Substitutions in a minibinder against protein UXT

The target was protein UXT from placental mammals, with this sequence: MATPPKRRALDTVGEKVLRYEAFISDVLQRDLQKVLDHRDKVYEQLSVYLQLRNVIERLQETNHSELYMQVDLGCNFFVDTMVPDTSRIYVALGYGFFLELTLAEALKFIDRKSSLLTELSDSLTKDSMNIKANIHMMLEGLRELQGLQNFPEPSPH

The starting design was a minibinder of 67 residues: SPSEERIEELRRELAELISIILILLQMIEEGGVSGESRRAIMRQAPRILRAAQEVLEAIEREIREMQ

This is the structural model for those sequences.
């Protein structure tokens, strides 16, 4: 008789556990990174809107006919010029759309958009926490399964 | 996957376009928007909506190609 197969269900299970653990760690950590990267983009947008809000509030307070101003809106936009008498400004809506609004209208748009971005950030934070919890649970479960493979212990009598 | 990443990017773009339209319509509904600004919003709204429809159609194509 040929020698029986040396590999038993235990050996095959051990190979699957190791591969599955590596795959789960890589896939779930990739998913986590995607969520965190998305949240970082949301934080960057929110920062820009908050800076713009500050600029608009200062414009309202000064009520100037002409104003020299340099506005640092992050790495995307700088204004280094005399600002004429402004009761209206152009607001970038995104995706190449612009709208001319009064300062009060611009603040309403910014406040609503900032609120939606904050809600999105909170949702992404919740998603990241769920993924982290799942990674932890699955790694602990796999470690327990590996321990049972080496020293299987029945349930207490 | 590359297709799932593209769909997710398109979903984000769609959500942003929709949020812009909703914010602008809410501003009109709440009142206090100047007549000039209301007319400007109403001129832009169809263009923004058309952009959103194009993104939605792109998402639908990607999903069909995955199936």
């Amino acid at each position: 008789m040929a020698t029986p197969p040396k590999r038993r269900a235990l050996d095959t299970v051990g190979e699957k556990v190791l591969r599955y653990e590596a795959f789960i760690s890589d896939v779930l950590q990739r998913d986590l990174q995607k969520v965190l990267d998305h949240r970082d983009k949301v934080y960057e947008q929110l920062s820009v809107y908050l800076q713009l809000r500050n600029v608009i509030e200062r414009l309202q307070e000064t009520n100037h006919s002409e104003l020299y101003m340099q506005v640092d809106l992050g790495c995307n936009f700088f204004v280094d010029t005399m600002v004429p008498d402004t009761s209206r400004i152009y607001v970038a809506l995104g995706y190449g759309f612009f709208l001319e609004l009064t300062l009060a209208e611009a603040l309403k748009f910014i406040d609503r958009k900032s609120s939606l971005l904050t809600e999105l950030s909170d949702s992404l934070t919740k998603d990241s926490m769920n993924i982290k919890a799942n990674i932890h649970m699955m790694l602990e479960g796999l470690r327990e399964l590996q321990g049972l493979q080496n020293f299987p212990e029945p349930s207490p009598h | 996957s590359p297709s799932e990443e593209r769909i997710e990017e398109l979903r984000r773009e769609l959500a942003e376009l929709i949020s812009i339209i909703l914010i602008l319509l809410q501003m009109i509904e709440e009142g206090g928007v100047s007549g000039e600004s209301r007319r400007a919003i109403m001129r832009q709204a169809p263009r923004i909506l058309r952009a959103a429809q194009e993104v939605l159609e792109a998402i639908e194509r990607e999903i069909r190609e995955m199936q």

All structures and outcomes described here were predicted from computer models of the complex, and none was measured.

The first mutant carried R12L, in the binder's first helix, where Arg12 lay against the target's His38. The modelled interface improved. Leu12 kept the contact with His38, and the binder's Glu16 gained a salt bridge to the target's Lys113. Leucine may have covered the histidine ring without bringing a positive charge to a basic stretch of the target. This mutant became the best design so far, and R12L was carried forward.

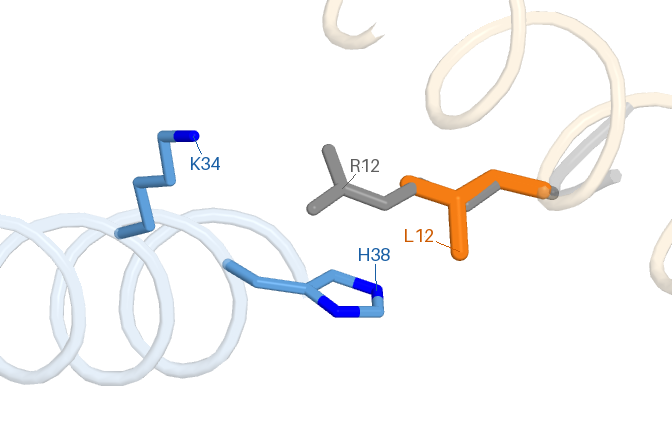
R12L beside the target's Lys34 and His38, with the old side chain in gray, the new one in orange and target residues in blue. Throughout, dashed lines are the polar contacts of just the one model drawn; the description keeps to bonds found in a majority of the models.

I48T replaced an isoleucine of the second helix that rested on the target's Phe97. Predicted binding was reduced relative to the best design so far, and the substitution was dropped. The mutant could not be placed reliably on the target, so its contacts were unknown. Threonine is shorter than isoleucine and bears a hydroxyl, which probably made it a poorer partner for the nonpolar ring.

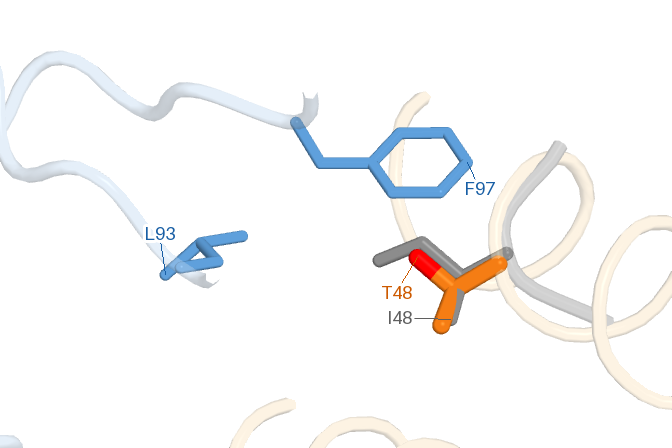
I48T with the target's Leu93 and Phe97, the mutant superimposed on the earlier design's pose.

I20A/G31Q/S34R/E36D spanned both helices and the loop between them. The binder's Ile20 had touched the target's Leu93, Gly31 had grazed Lys108, Ser34 had hydrogen-bonded to Glu105 through both backbone and side chain, and Glu36 had lain against Arg88 in a salt bridge. The combination was computed to be strongly unfavorable and was discarded. No dependable arrangement of the complex emerged. Lost nonpolar surface and a disturbed loop were both plausible causes, but no single substitution could be blamed.

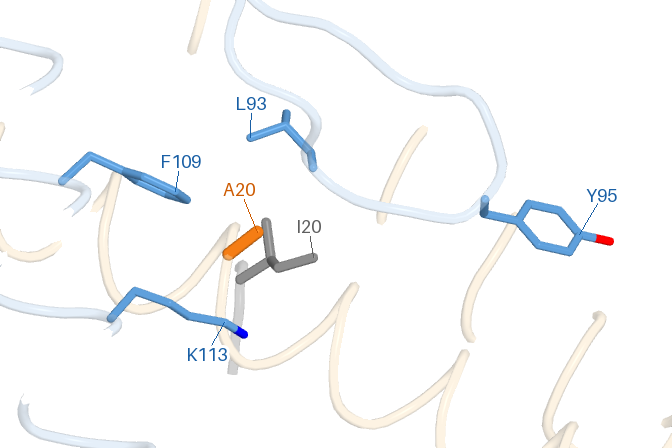
I20A among the target's Leu93, Tyr95, Phe109 and Lys113.

The next mutant was E13L/E16D/L24A/A40T. In the first helix, Glu13 and Glu16 had both contacted the target's Tyr95, Glu16 had also paired with Lys113, and Leu24 had sat against Leu99 and Phe109. Ala40, in the second helix, had only just reached the target's Leu99. Together the substitutions were expected to hurt binding, and the mutant was set aside. Its position on the target was uncertain, and the effects of removing a charge, shortening side chains and adding a hydroxyl could not be separated.

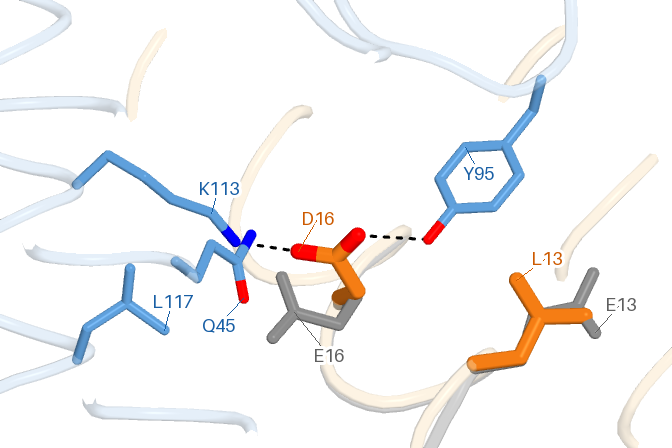
E16D and E13L with the target's Gln45, Tyr95, Lys113 and Leu117.

In E5R/E16L/I23V/S37G, the binder gave up Glu5, which brushed the target's Lys34, and Glu16, the partner of Tyr95 and Lys113. Also replaced were Ile23, nestled among the target's Phe109, Arg112, Lys113 and Leu116, and Ser37, hydrogen-bonded to its Arg88 and Glu105. Predicted binding was greatly reduced, and nothing was carried forward. The model offered no trustworthy placement. Leucine cannot form a salt bridge and glycine has no hydroxyl, so lost polar interactions may have contributed, although the other substitutions could have mattered as much.

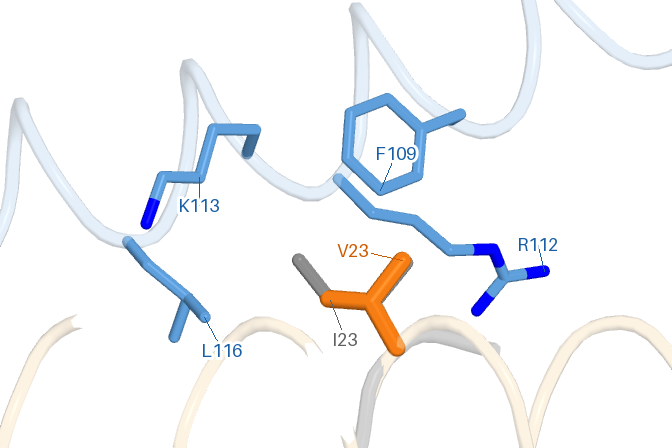
I23V with the target's Phe109, Arg112, Lys113 and Leu116, the mutant overlaid on the earlier design's pose.

R47E reversed the charge of a second-helix residue that leaned on the target's Phe97. The modelled interface deteriorated, so Arg47 stayed. Glu47 scarcely reached the ring, and a new contact between the binder's Gln44 and Phe97 did not make up the difference. Arginine's long chain and flat, positive end probably suited an aromatic neighbor better than a shorter, acidic side chain did.

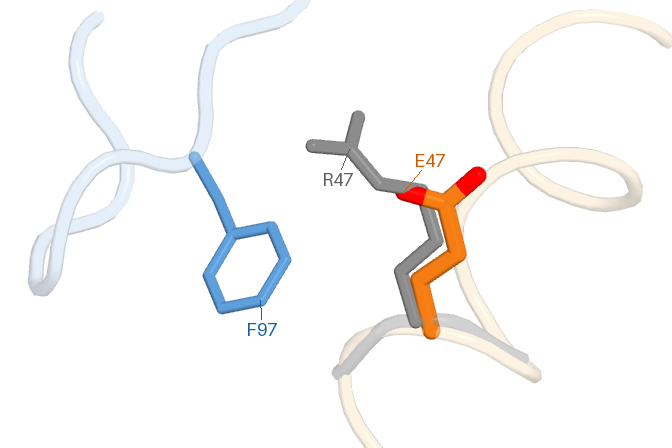
R47E next to the target's Phe97.

E5S/L17F/I23V/A51M altered Glu5, at the fringe of the target's Lys34, and three nonpolar binder residues: Leu17 against Tyr95, Ile23 against Phe109, Arg112, Lys113 and Leu116, and Ala51 against Phe97. This set was computed to be unfavorable and was not kept. Phe17 reached both Tyr95 and Phe97, and Met51 remained on Phe97, but Ser5 had no stable contact and Val23 no longer touched Leu116. The loss at Leu116 may have outweighed any gain, or the larger side chains may have crowded Phe97.

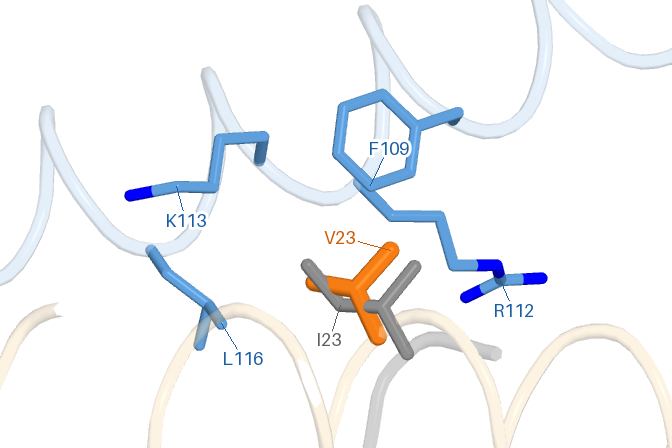
I23V facing the target's Phe109, Arg112, Lys113 and Leu116.

E16D was then made alone, removing one methylene from the first-helix glutamate that touched the target's Tyr95 and paired with its Lys113. Predicted binding was greatly improved. Asp16 preserved both interactions and added a hydrogen bond to Tyr95, while the binder's Ile20 also came into contact with that tyrosine. The shorter, less flexible side chain probably held its carboxylate where it could serve both partners. The mutant, now bearing R12L/E16D, became the best design so far. E16D had also been part of an unfavorable combination, which showed how a useful substitution can be masked by its companions.

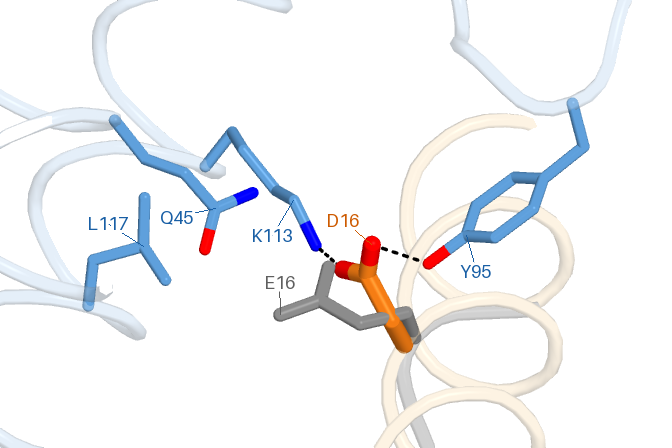
E16D with the target's Gln45, Tyr95, Lys113 and Leu117.

E13M put an uncharged, flexible side chain in place of Glu13, another first-helix neighbor of the target's Tyr95. Predicted binding was essentially unchanged, and the glutamate was retained. Met13 lay against Tyr95 as its predecessor had, suggesting that this contact did not depend on a negative charge.

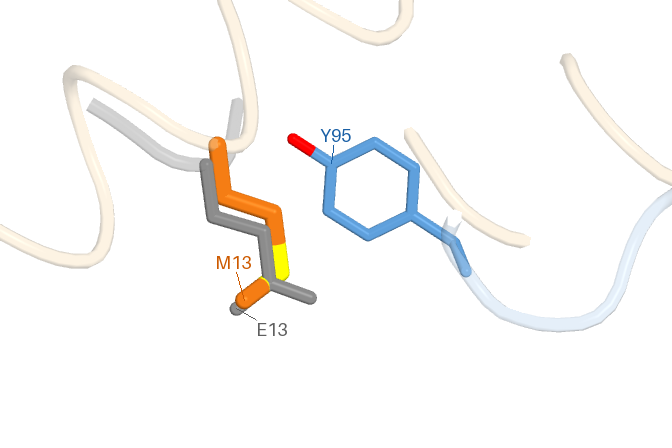
E13M beside the target's Tyr95.

I28V trimmed a residue late in the first helix that had no lasting contact with the target. The substitution was computed to be about neutral and was not adopted. Val28 likewise stayed off the target. Contacts appeared elsewhere, between the binder's Ile20 and the target's Phe109 and between the binder's Val33 and the target's Glu105, but they brought no evident benefit.

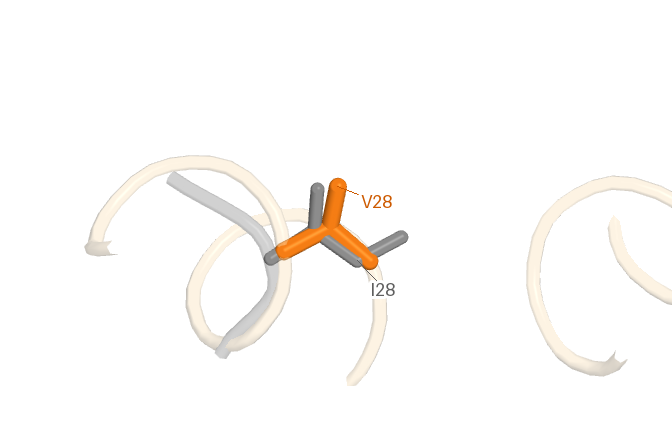
I28V, with no target residue near enough to be drawn.

E13D shortened the binder's Glu13, on the target's Tyr95, while preserving its charge. The modelled interface neither improved nor deteriorated appreciably, and the best design so far stood. Asp13 stayed against Tyr95 and formed a hydrogen bond to it. An added hydrogen bond need not be a net gain, and this one may merely have replaced bonds to water.

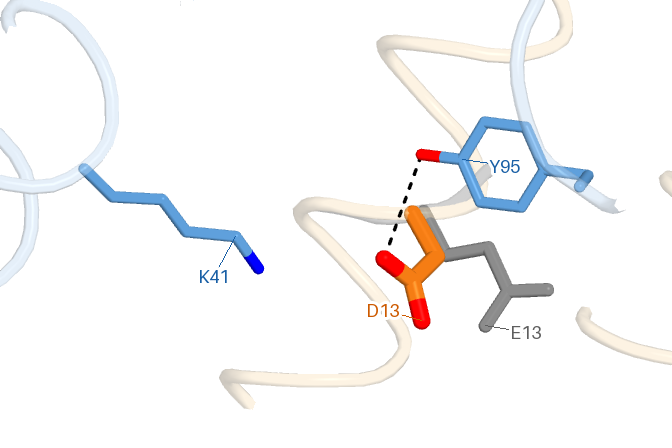
E13D with the target's Lys41 and Tyr95.

With E13L, the same neighbor of Tyr95 was exchanged for a branched hydrocarbon. This substitution was expected to hurt binding and was rejected. Leu13 still touched the tyrosine, so the contacts did not explain the result. Since methionine had been tolerated, loss of charge alone was an unlikely cause; leucine's bulky fork may have fitted less comfortably.

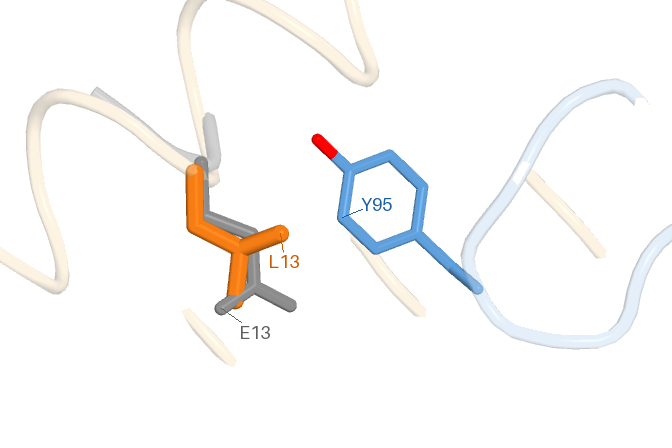
E13L next to the target's Tyr95.

S37A removed the hydroxyl through which Ser37, near the start of the second helix, hydrogen-bonded to the target's Arg88 and Glu105. Predicted binding was reduced, and serine was kept. Ala37 made only glancing contact with the target's Leu101 and Glu105. Because the two side chains differ only by that hydroxyl, the missing hydrogen bonds were the likely cause.

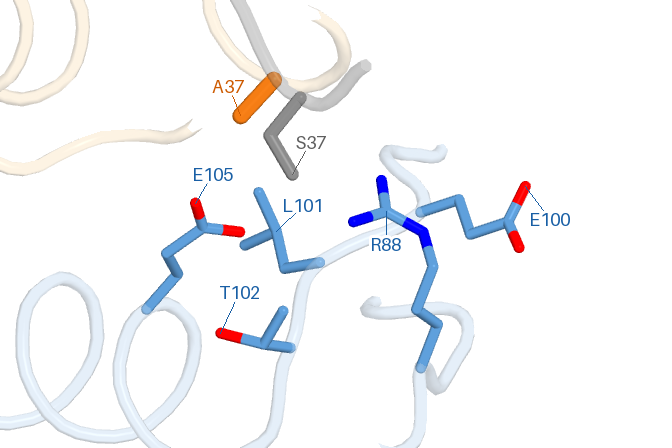
S37A among the target's Arg88, Glu100, Leu101, Thr102 and Glu105.

S37K exchanged the same serine, the link to Arg88 and Glu105, for a long, positively charged residue. The modelled interface deteriorated, and the mutant was dropped. Although lysine could in principle have paired with the target's Glu105, Lys37 found no consistent partner, and the binder sat differently on the target. As with alanine, the site seemed to miss a small hydrogen-bonding group.

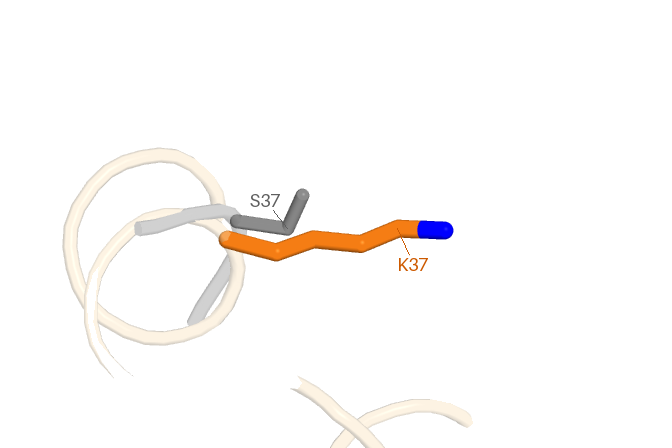
S37K, with the earlier binder superimposed on the new pose and no target residue close enough to be drawn.

L12T/S37T/I41G/A51V changed the binder's Leu12, on the target's His38, together with three second-helix residues: Ser37, bonded to Arg88 and Glu105, Ile41, resting on Leu99, and Ala51, touching Phe97. The result was computed to be highly unfavorable, and none of the substitutions was kept. The complex was too uncertain for contacts to be assigned. Glycine at position 41 would remove a nonpolar contact and could loosen the helix, but its share of the effect was not isolated.

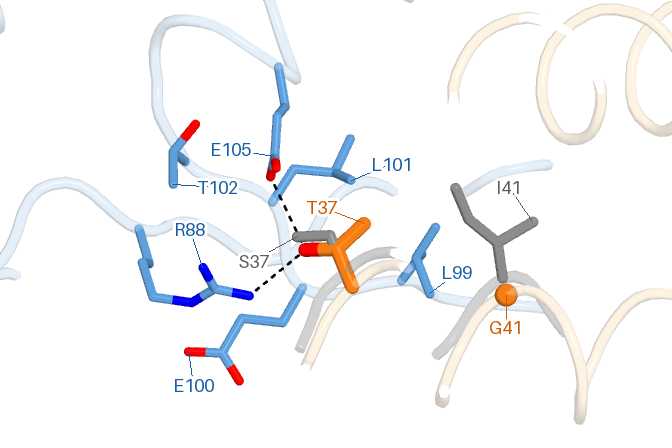
S37T and I41G with the target's Arg88, Leu99, Glu100, Leu101, Thr102 and Glu105.

Another combination was L12I/S19D/Q44I/V55A. In the first helix, Leu12 had contacted the target's His38 and Ser19 had hydrogen-bonded to its Lys113. In the second, Gln44 had hydrogen-bonded to the backbone of the target's Phe98, whereas Val55 had no regular partner. Predicted binding was improved, and all four substitutions passed into the best design so far. Ile12 stayed on His38, Asp19 lay against Leu116, Ile44 settled on Phe97, and Ala55 remained without a stable contact. Extra nonpolar surface against Phe97 may have more than repaid the lost hydrogen bonds, though no one substitution could be given the credit.

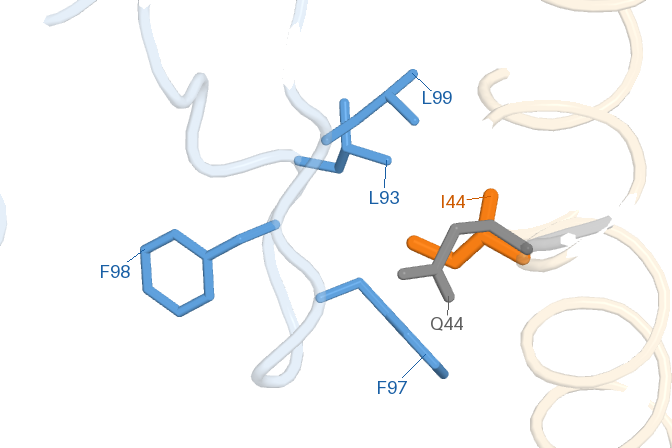
Q44I with the target's Leu93, Phe97, Phe98 and Leu99.

I20T introduced a hydroxyl into the first helix, where Ile20 touched the target's Leu93 and Tyr95. It was expected neither to help nor to hurt much, and isoleucine was retained. Thr20 kept the contact with Leu93, lost Tyr95, reached Phe109 and hydrogen-bonded to Lys113. At this border between nonpolar and charged target residues, the gains and losses apparently balanced.

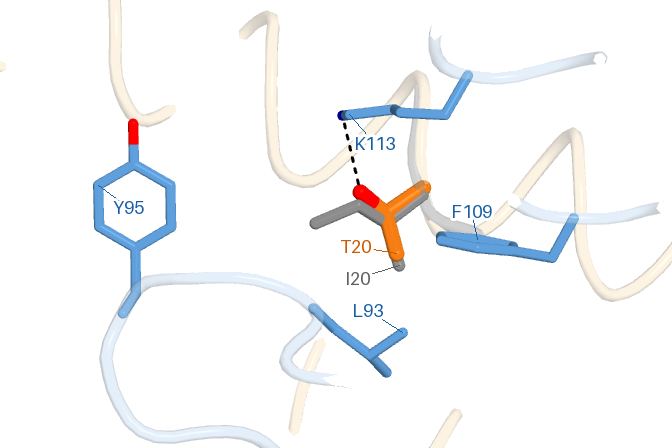
I20T among the target's Leu93, Tyr95, Phe109 and Lys113.

A40G deleted a methyl group of the second helix that skimmed the target's Leu99 and Glu100. Predicted binding remained about the same, and the substitution was not taken up. Gly40 was still in marginal contact with Leu99, and the binder's Ser34 gained a hydrogen bond to the target's Arg88. The methyl group had probably contributed little to the interface.

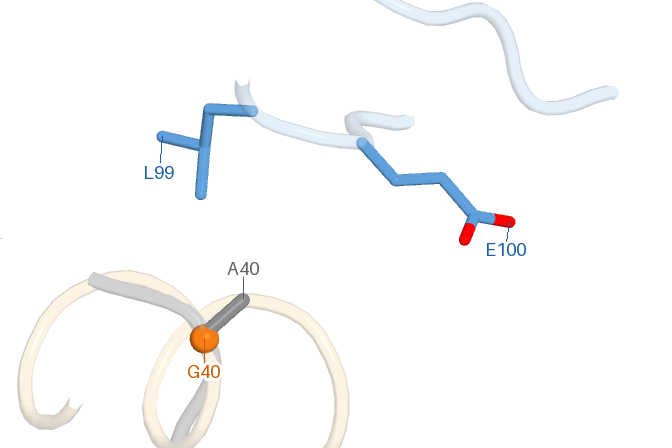
A40G beside the target's Leu99 and Glu100.

The best design overall differed from the start by R12I/E16D/S19D/Q44I/V55A. Its predicted binding was greatly improved over that of the starting design, and its interface was modelled with confidence. Its sequence was: SPSEERIEELRIELADLIDIILILLQMIEEGGVSGESRRAIMRIAPRILRAAQEALEAIEREIREMQ

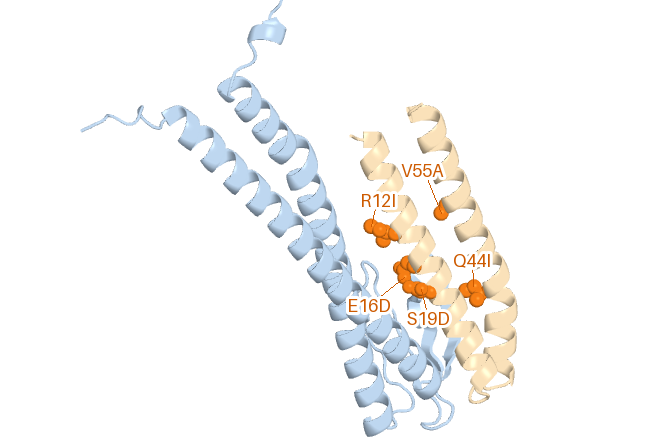
The whole final complex, with the target in pale blue, the binder in pale orange and the side chains that differ from the start as orange spheres.

The predictions favored a binder that covered the target's aromatic and aliphatic residues with mostly nonpolar side chains. The target's Phe97 was surrounded by the binder's Leu17, Ile44, Arg47, Ile48 and Ala51. The binder's Ile20, Ile23, Leu24, Met27 and Ile41 covered the surface formed by Leu93, Leu99, Phe109 and Leu116, although threonine was tolerated at position 20. Opposite the target's His38, leucine was preferred to arginine at position 12, and isoleucine held the same contact.

Among polar contacts, the predictions favored short side chains able to engage neighboring target residues at once. The clearest cases were the binder's Asp16, between Tyr95 and Lys113, and its Ser37, between Arg88 and Glu105, with Ser34 and Glu36 bonding alongside. The binder's Glu4 and Glu30 formed salt bridges to the target's Arg30 and Arg112 in the final model, but were never varied. Position 13 accepted glutamate, aspartate or methionine, and positions 28 and 40 tolerated a small trim. The models argued against leucine at position 13, alanine or lysine at position 37, and shorter, polar replacements beside Phe97, namely glutamate at position 47 and threonine at position 48.